Engineer: The target is a bacterial DUF4065 domain-containing protein: MKALYVAKYILAKCTNDGHPISNLQLQKILYYIQYEFLTKYDEPLFEDDFEAWKFGPVIPSIYYKYCAGGSLKIISNDNADEDFNDLYLNQKYVIDEIVEKQRIKYPWNLVNEVHKKNKAWDKVFSQGAGSGKIIQQKDIKENGF

The starting design is a 63-residue minibinder: MSEAVKEVFRNAPEIVREMRASKKPVHQNHVRHYDAAGDDPNARMSVIMEYAYHVRAERIAGR

In silico complex, binder last:
């Protein structure tokens, strides 16, 4: 499915839970979710590619959709329970656990975790030489964290 | 600790000055959040990190 659909679910859940999140948090949470599906279910949840940016993996279309508010928390008017029927209940369960665990972390902790030396982001970013390059799903599965 | 995070921490005073000096309305929201954090150093640094992500991520995206 499209990463934007999953992103809208995450934002709806976080707003409905009274814990809205930022663009930075959203991107890192999407990366954790894709890693979980690639490693535990041997398939991606969404088809969209991450690029290696300075502060970690980013899906550019999602970044640009939500960057107009800067670092402000992103508020959703959607209902997480009713508006996302293309997600199976077991997929929502996996997403919810990851979101609840990751959204409470400080921003630098999220960045440090995706920046681990010799993991997928670090190898692709290559101290800046690989800035903007795609982090392949294979590399996320094998070396995401 | 990542080099990008170390750079933000090292440059935090400069980043706060940039944030306060900005004419962009969205950056003024960061200033309010920073001031509202009071004496909580982790809340303050979270605002700084989020601001740095907003203004510096795009410059590095390979454009």
């Amino acid at each position: 499915m499209k990463a934007l659909y999953v992103a809208k679910y995450i934002l709806a859940k976080c707003t409905n839970d009274g814990h809205p999140i930022s663009n930075l948090q959203l991107q890192k949470i999407l990366y954790y979710i894709q890693y979980e599906f690639l490693t535990k279910y041997d398939e991606p949840l969404f088809e969209d590619d991450f690029e290696a940016w300075k502060f970690g993996p980013v899906i550019p279309s999602i970044y640009y959709k939500y960057c107009a508010g800067g670092s402000l928390k992103i508020i959703s008017n959607d209902n997480a329970d009713e508006d996302f029927n293309d997600l199976y209940l077991n997929q929502k369960y996996v997403i919810d656990e990851i979101v609840e665990k990751q959204r409470i972390k400080y921003p630098w902790n999220l960045v440090n975790e995706v920046h681990k030396k010799n993991k997928a982001w670090d190898k692709v970013f290559s101290q800046g030489a690989g800035s903007g390059k795609i982090i392949q799903q294979k590399d996320i599965k094998e070396n995401g964290f | 600790m990542s080099e990008a995070v170390k750079e933000v921490f090292r440059n935090a005073p400069e980043i706060v000055r940039e944030m306060r000096a900005s004419k962009k309305p969205v950056h003024q929201n960061h200033v309010r959040h920073y001031d509202a954090a009071g004496d909580d150093p982790n809340a303050r640094m979270s605002v700084i990190m989020e601001y740095a992500y907003h203004v510096r991520a795009e410059r590095i995206a390979g454009r």

How does it sit?

Analyst: Every structure and outcome here is predicted from modelled complexes, not measured. The binder's first helix lies against target F55, W108 and V111, with a salt bridge from binder E7 to target K54. Its second helix meets the target loop spanning G69 to L72. Its third runs from target Y106 and P107 past L24 and F55 to Y63 and C67.

Engineer: If we introduce A4E in the first helix, should we expect improvement?

Analyst: No, expect a large decline. Alanine nestles against target K54 and F55. Glutamate keeps K54 and reaches H115 but loses F55, while binder V5 and N42 lose target W108 and N42 loses its hydrogen bond to Y106. The longer, charged side chain probably unseats the helix.

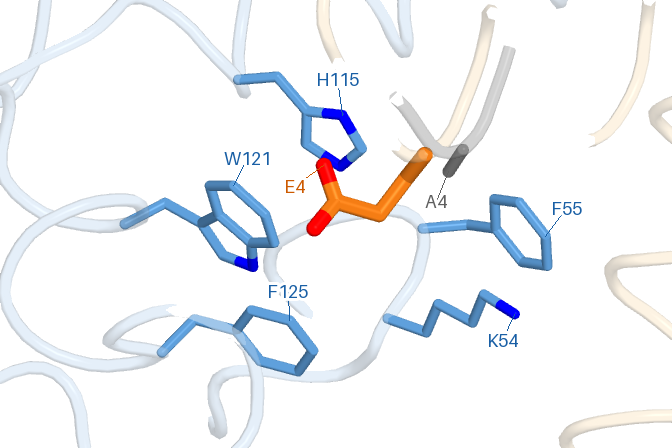
A4E beside target K54, F55 and H115, with the old side chain gray, the new one orange and target residues blue. Each close-up shows one of several predicted models, with close polar atoms joined by dashes; the discussion ignores those that don't recur across predictions.

Engineer: Does binding rise after V26Q in the second helix together with I60K in the third?

Analyst: No, predicted binding falls sharply. Originally, V26 rests against target G69, and I60 grazes K54 and S131. Both become polar, and the variant has no reliable modelled placement, so neither replacement can be singled out.

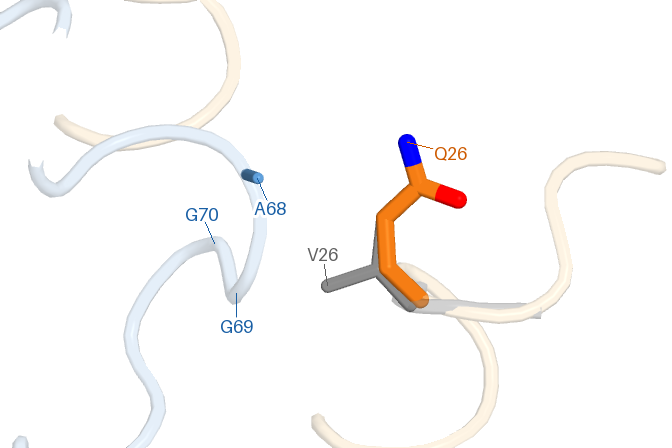
V26Q laid onto the earlier design's pose, near target A68, G69 and G70.

Engineer: Is M49I, in the third helix, worth pursuing?

Analyst: Not for binding, which is predicted to stay about the same. Methionine touches target F55, P107 and V111; isoleucine touches P107 and W108. This looks like an even trade of hydrophobic contacts.

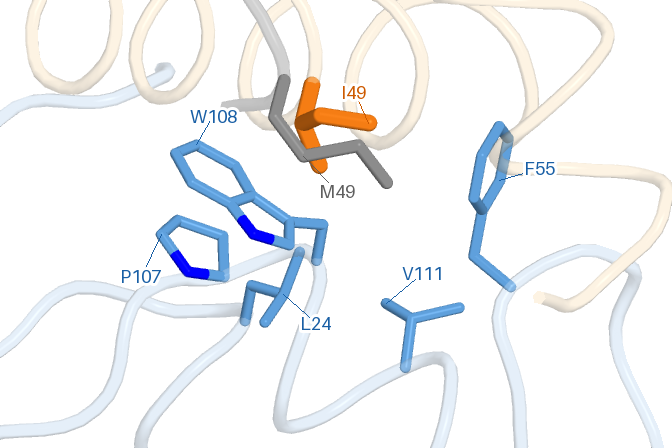
M49I among target L24, F55, P107, W108 and V111.

Engineer: Is S46F, a turn earlier, favourable or unfavourable?

Analyst: Unfavourable, by prediction. The ring meets target P107, as serine does, without finding new partners, and binder N29 loses target L72. Its bulk may shift the binder.

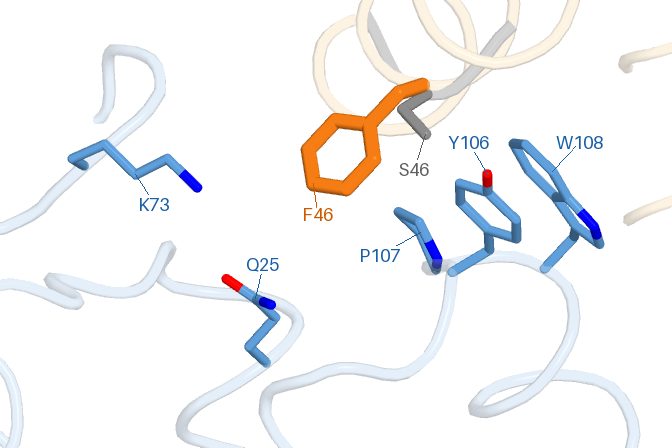
S46F near target Y106, P107 and W108.

Engineer: How does A52M, in the third helix, affect the bound state?

Analyst: The modelled bound state is essentially unaltered. Alanine and methionine both just brush target F55, so the extra length seems to go unused.

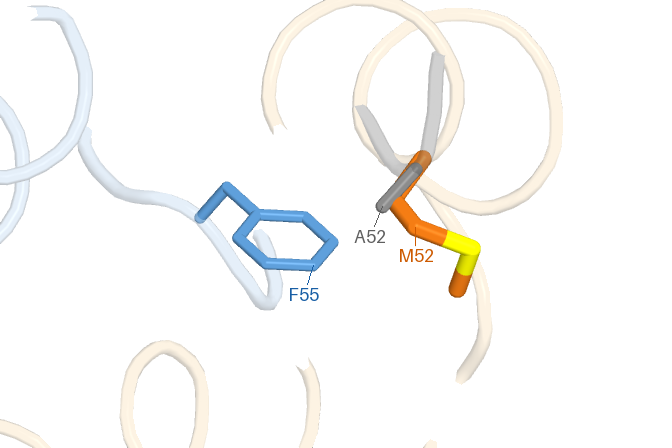
A52M beside target F55.

Engineer: With A52L instead, should we expect improvement?

Analyst: No, expect a steep decline. Leucine makes fuller contact with target F55, and binder M49 gains W108, but binder A4 loses target K54 and F55, and V5 loses W108. Branched leucine may crowd the first helix where flexible methionine can bend away.

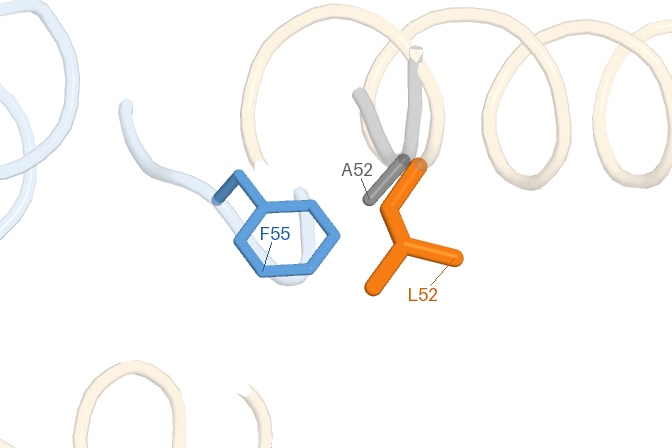
A52L beside target F55.

Engineer: Does binding rise after M49F?

Analyst: Yes, it rises in the prediction. Phenylalanine keeps methionine's contacts with target F55, P107 and V111 and adds L24 and W108, plausibly filling this hydrophobic patch more completely. This variant becomes the current lead.

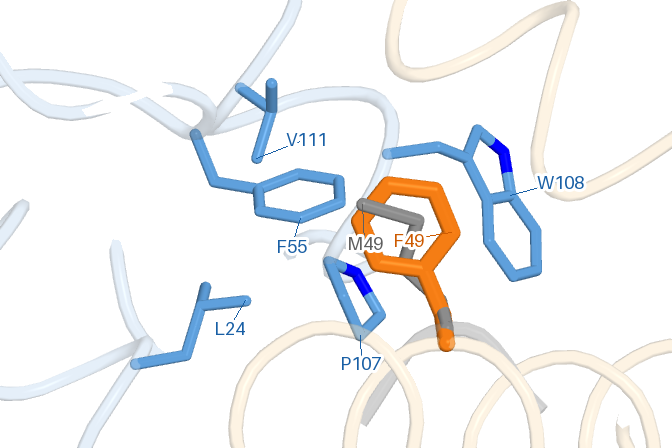
M49F among target L24, F55, P107, W108 and V111.

Engineer: Is R56E, further along the third helix, worth pursuing?

Analyst: Yes, it is predicted to bind better and joins M49F in the current lead. Arginine only skims target F55, whereas glutamate lies against K54 and F55. Negative charge probably suits the nearby lysine, although no salt bridge appears. Binder N29 and H33 gain hydrogen bonds to the backbone of target A68 and S71, respectively, while some contacts go, including binder F49's with target F55.

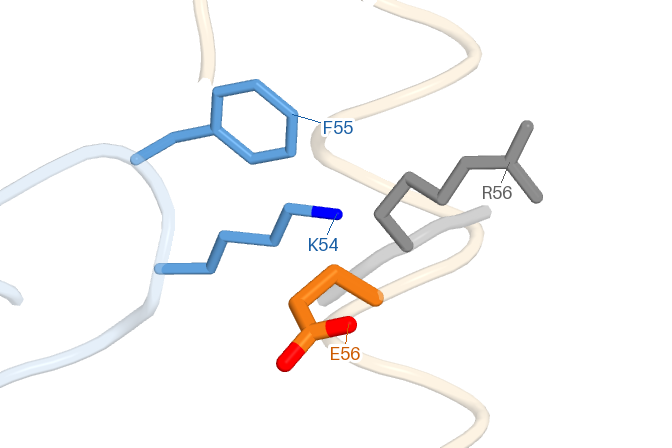
R56E beside target K54 and F55.

Engineer: Is N42P with E50V, both in the third helix, favourable or unfavourable?

Analyst: Strongly unfavourable, as computed. Proline still touches target Y106 but loses asparagine's hydrogen bond to it and the W108 contact. Valine keeps target L24 and S71 but loses glutamate's hydrogen bond to S22. Lost polar bonding or proline's backbone restraint could be responsible; this pairing cannot separate them.

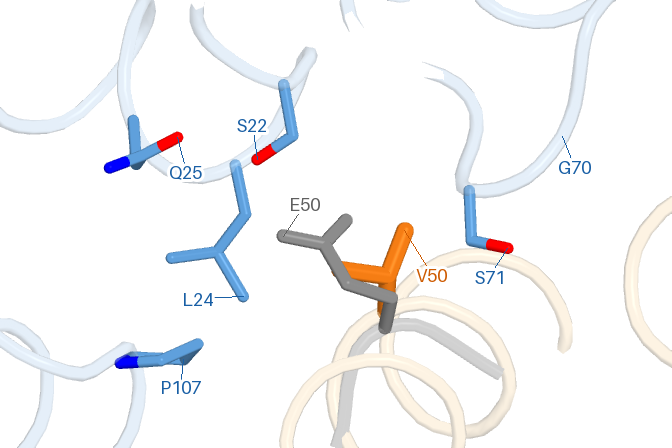
E50V near target S22, L24 and S71.

Engineer: How does F49N affect the bound state?

Analyst: It is predicted to be about as stable. In the current lead, phenylalanine contacts target P107 and W108, which asparagine scarcely reaches. Binder E50 regains target P107, and V5 loses N112. The contacts do not explain why the ring now seems dispensable. F49 stays.

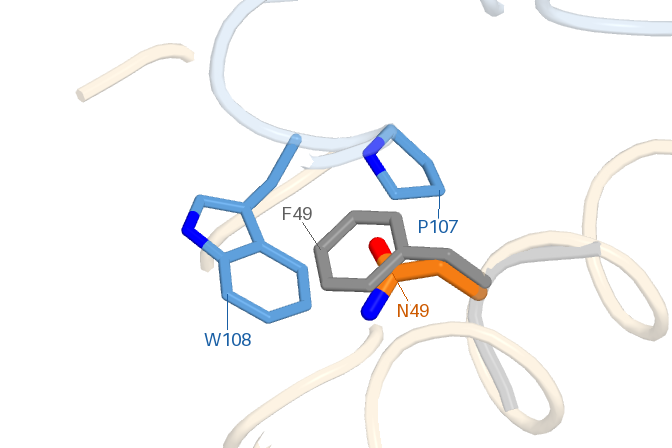
F49N beside target P107 and W108.

Engineer: If we introduce N42S alone, should we expect improvement?

Analyst: No, expect no meaningful change. Serine stays against target Y106 but gives up the hydrogen bond and the W108 contact, suggesting that neither is essential.

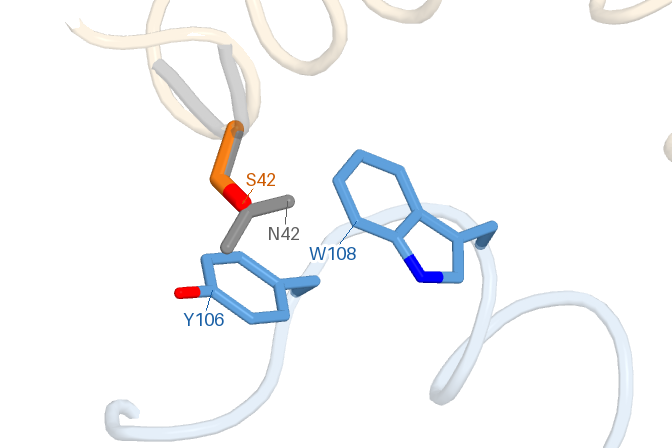
N42S beside target Y106 and W108.

Engineer: Does binding rise after R63K, at the binder's tail?

Analyst: No, predicted binding stays flat. The positive charge is retained, and neither side chain has a lasting contact with the target.

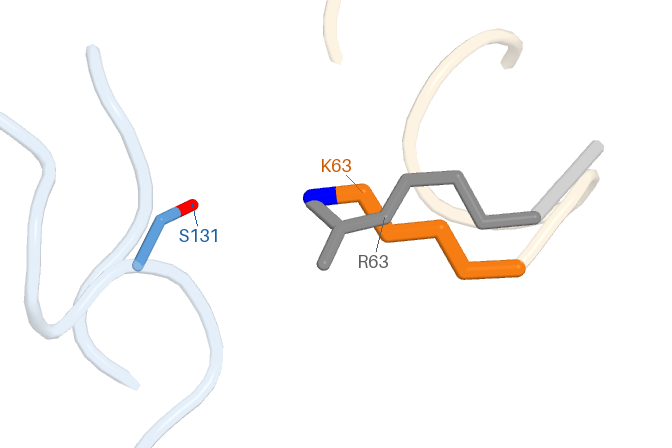
R63K with target S131.

Engineer: Is A52K worth pursuing?

Analyst: Not for binding; the prediction is about the same. Alanine touches target F55 in the current lead, and so does lysine. Binder Y53 gains target Q27 and a hydrogen bond to K28, and binder A57 reaches Y64, without evident benefit. Like methionine, lysine may be flexible enough to fit.

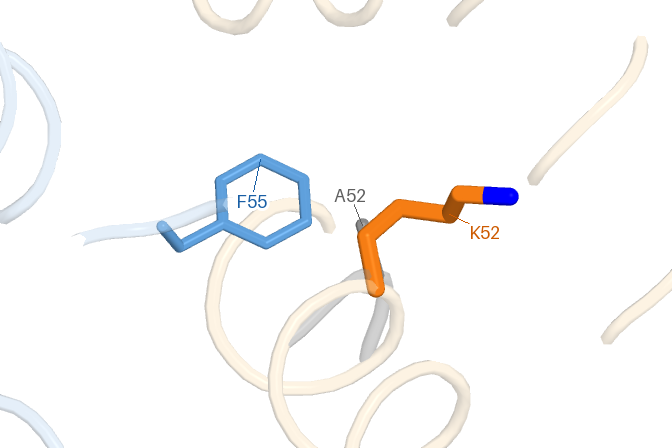
A52K beside target F55.

Engineer: Is H54D, in the third helix, favourable or unfavourable?

Analyst: Neither; it looks neutral in the prediction. Aspartate hydrogen-bonds to target Y63 as histidine does, which may be why it can stand in.

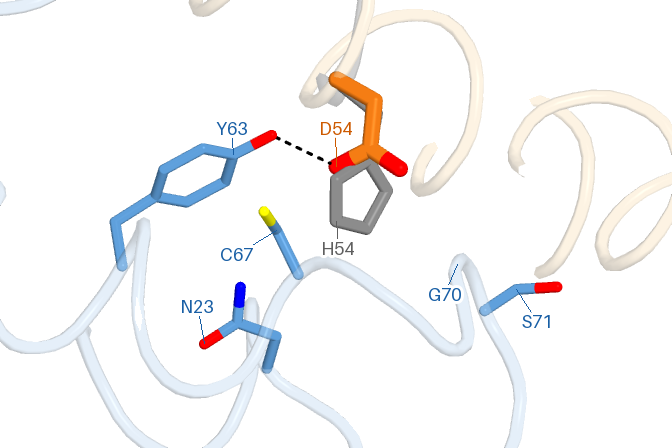
H54D near target N23, Y63 and C67.

Engineer: How does S46V with A57G, both in the third helix, affect the bound state?

Analyst: It is predicted to be stabilised. Valine extends serine's contact with target P107 to Y106 and W108, a fitting surface for a compact hydrophobic group. Glycine trades alanine's contacts with target W53 and Y63 for a backbone hydrogen bond to Y64. Binder H54 gains a backbone hydrogen bond to Y63, while N29 and H33 lose their bonds to target A68 and S71. Neither replacement can take the credit alone, and both enter the current lead.

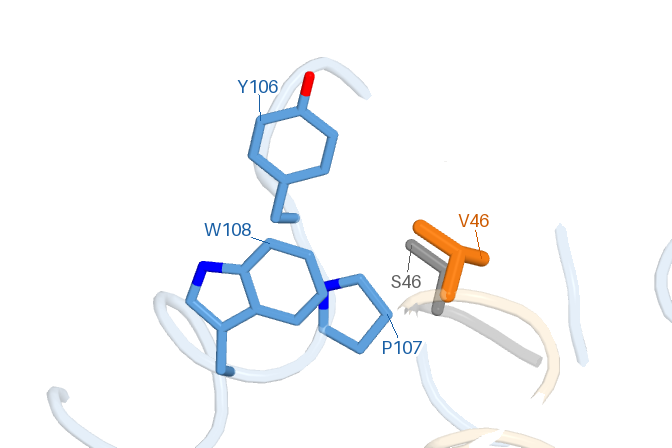
S46V against target Y106, P107 and W108.

Engineer: If we combine A4E with N29A in the second helix, should we expect improvement?

Analyst: No, expect a severe decline. In the current lead, A4 touches target K54 and F55, and N29 touches G70; the variant finds no dependable position on the target. A4E is the likelier cause given its earlier result, but N29A may contribute.

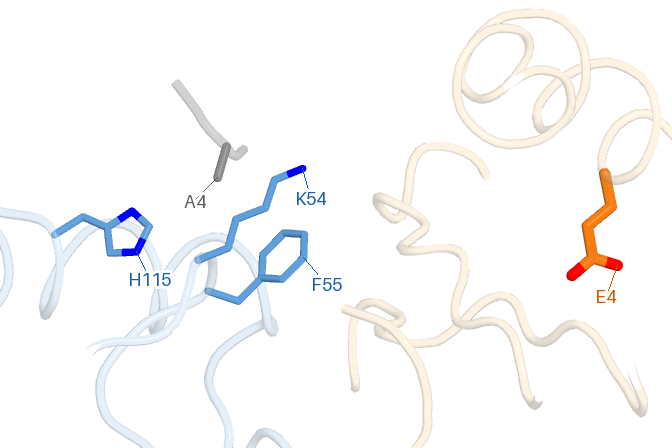
A4E laid onto the earlier design's pose, near target K54, F55 and H115.

Engineer: Which design is best overall?

Analyst: The one carrying S46V, M49F, R56E and A57G, predicted to bind far better than the start, with a confidently modelled interface: MSEAVKEVFRNAPEIVREMRASKKPVHQNHVRHYDAAGDDPNARMVVIFEYAYHVEGERIAGR

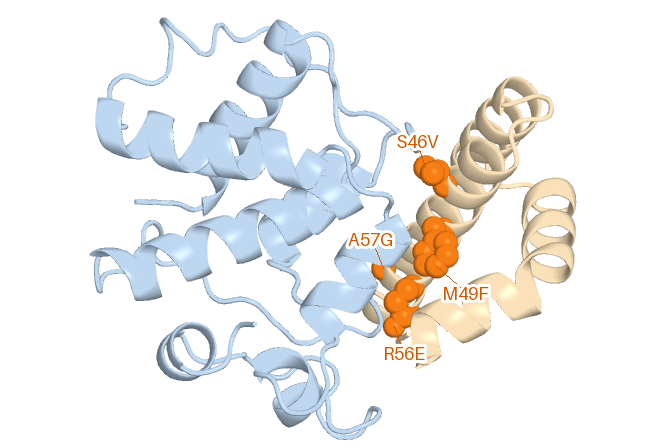
The final complex, with the target pale blue, the binder pale orange and side chains that differ from the start as orange spheres.

Engineer: What does this target want from a binder?

Analyst: The predictions favor hydrophobic cover over target F55, P107 and W108, supplied by binder A4, V5, V8, F9, M45, V46 and F49. Position 4 does better with alanine than glutamate. Phenylalanine beats methionine at 49, although asparagine is tolerated in a later background. Near target K54, glutamate is preferred to arginine at 56, alongside the salt bridge from binder E7. Compact valine at 46 and glycine at 57 are favored as a pair.

Binder Y53 spreads across target L24, F55 and Y63, and binder S2 and E50 hydrogen-bond to target H115 and S22, respectively, though none is varied alone. There is latitude for serine at 42, methionine or lysine at 52, aspartate at 54 and lysine at 63. The predictions argue against glutamate at 4, phenylalanine at 46, leucine at 52, and the pairs V26Q with I60K and N42P with E50V. Above all, they favor filling the hydrophobic surface while keeping the first helix seated against it.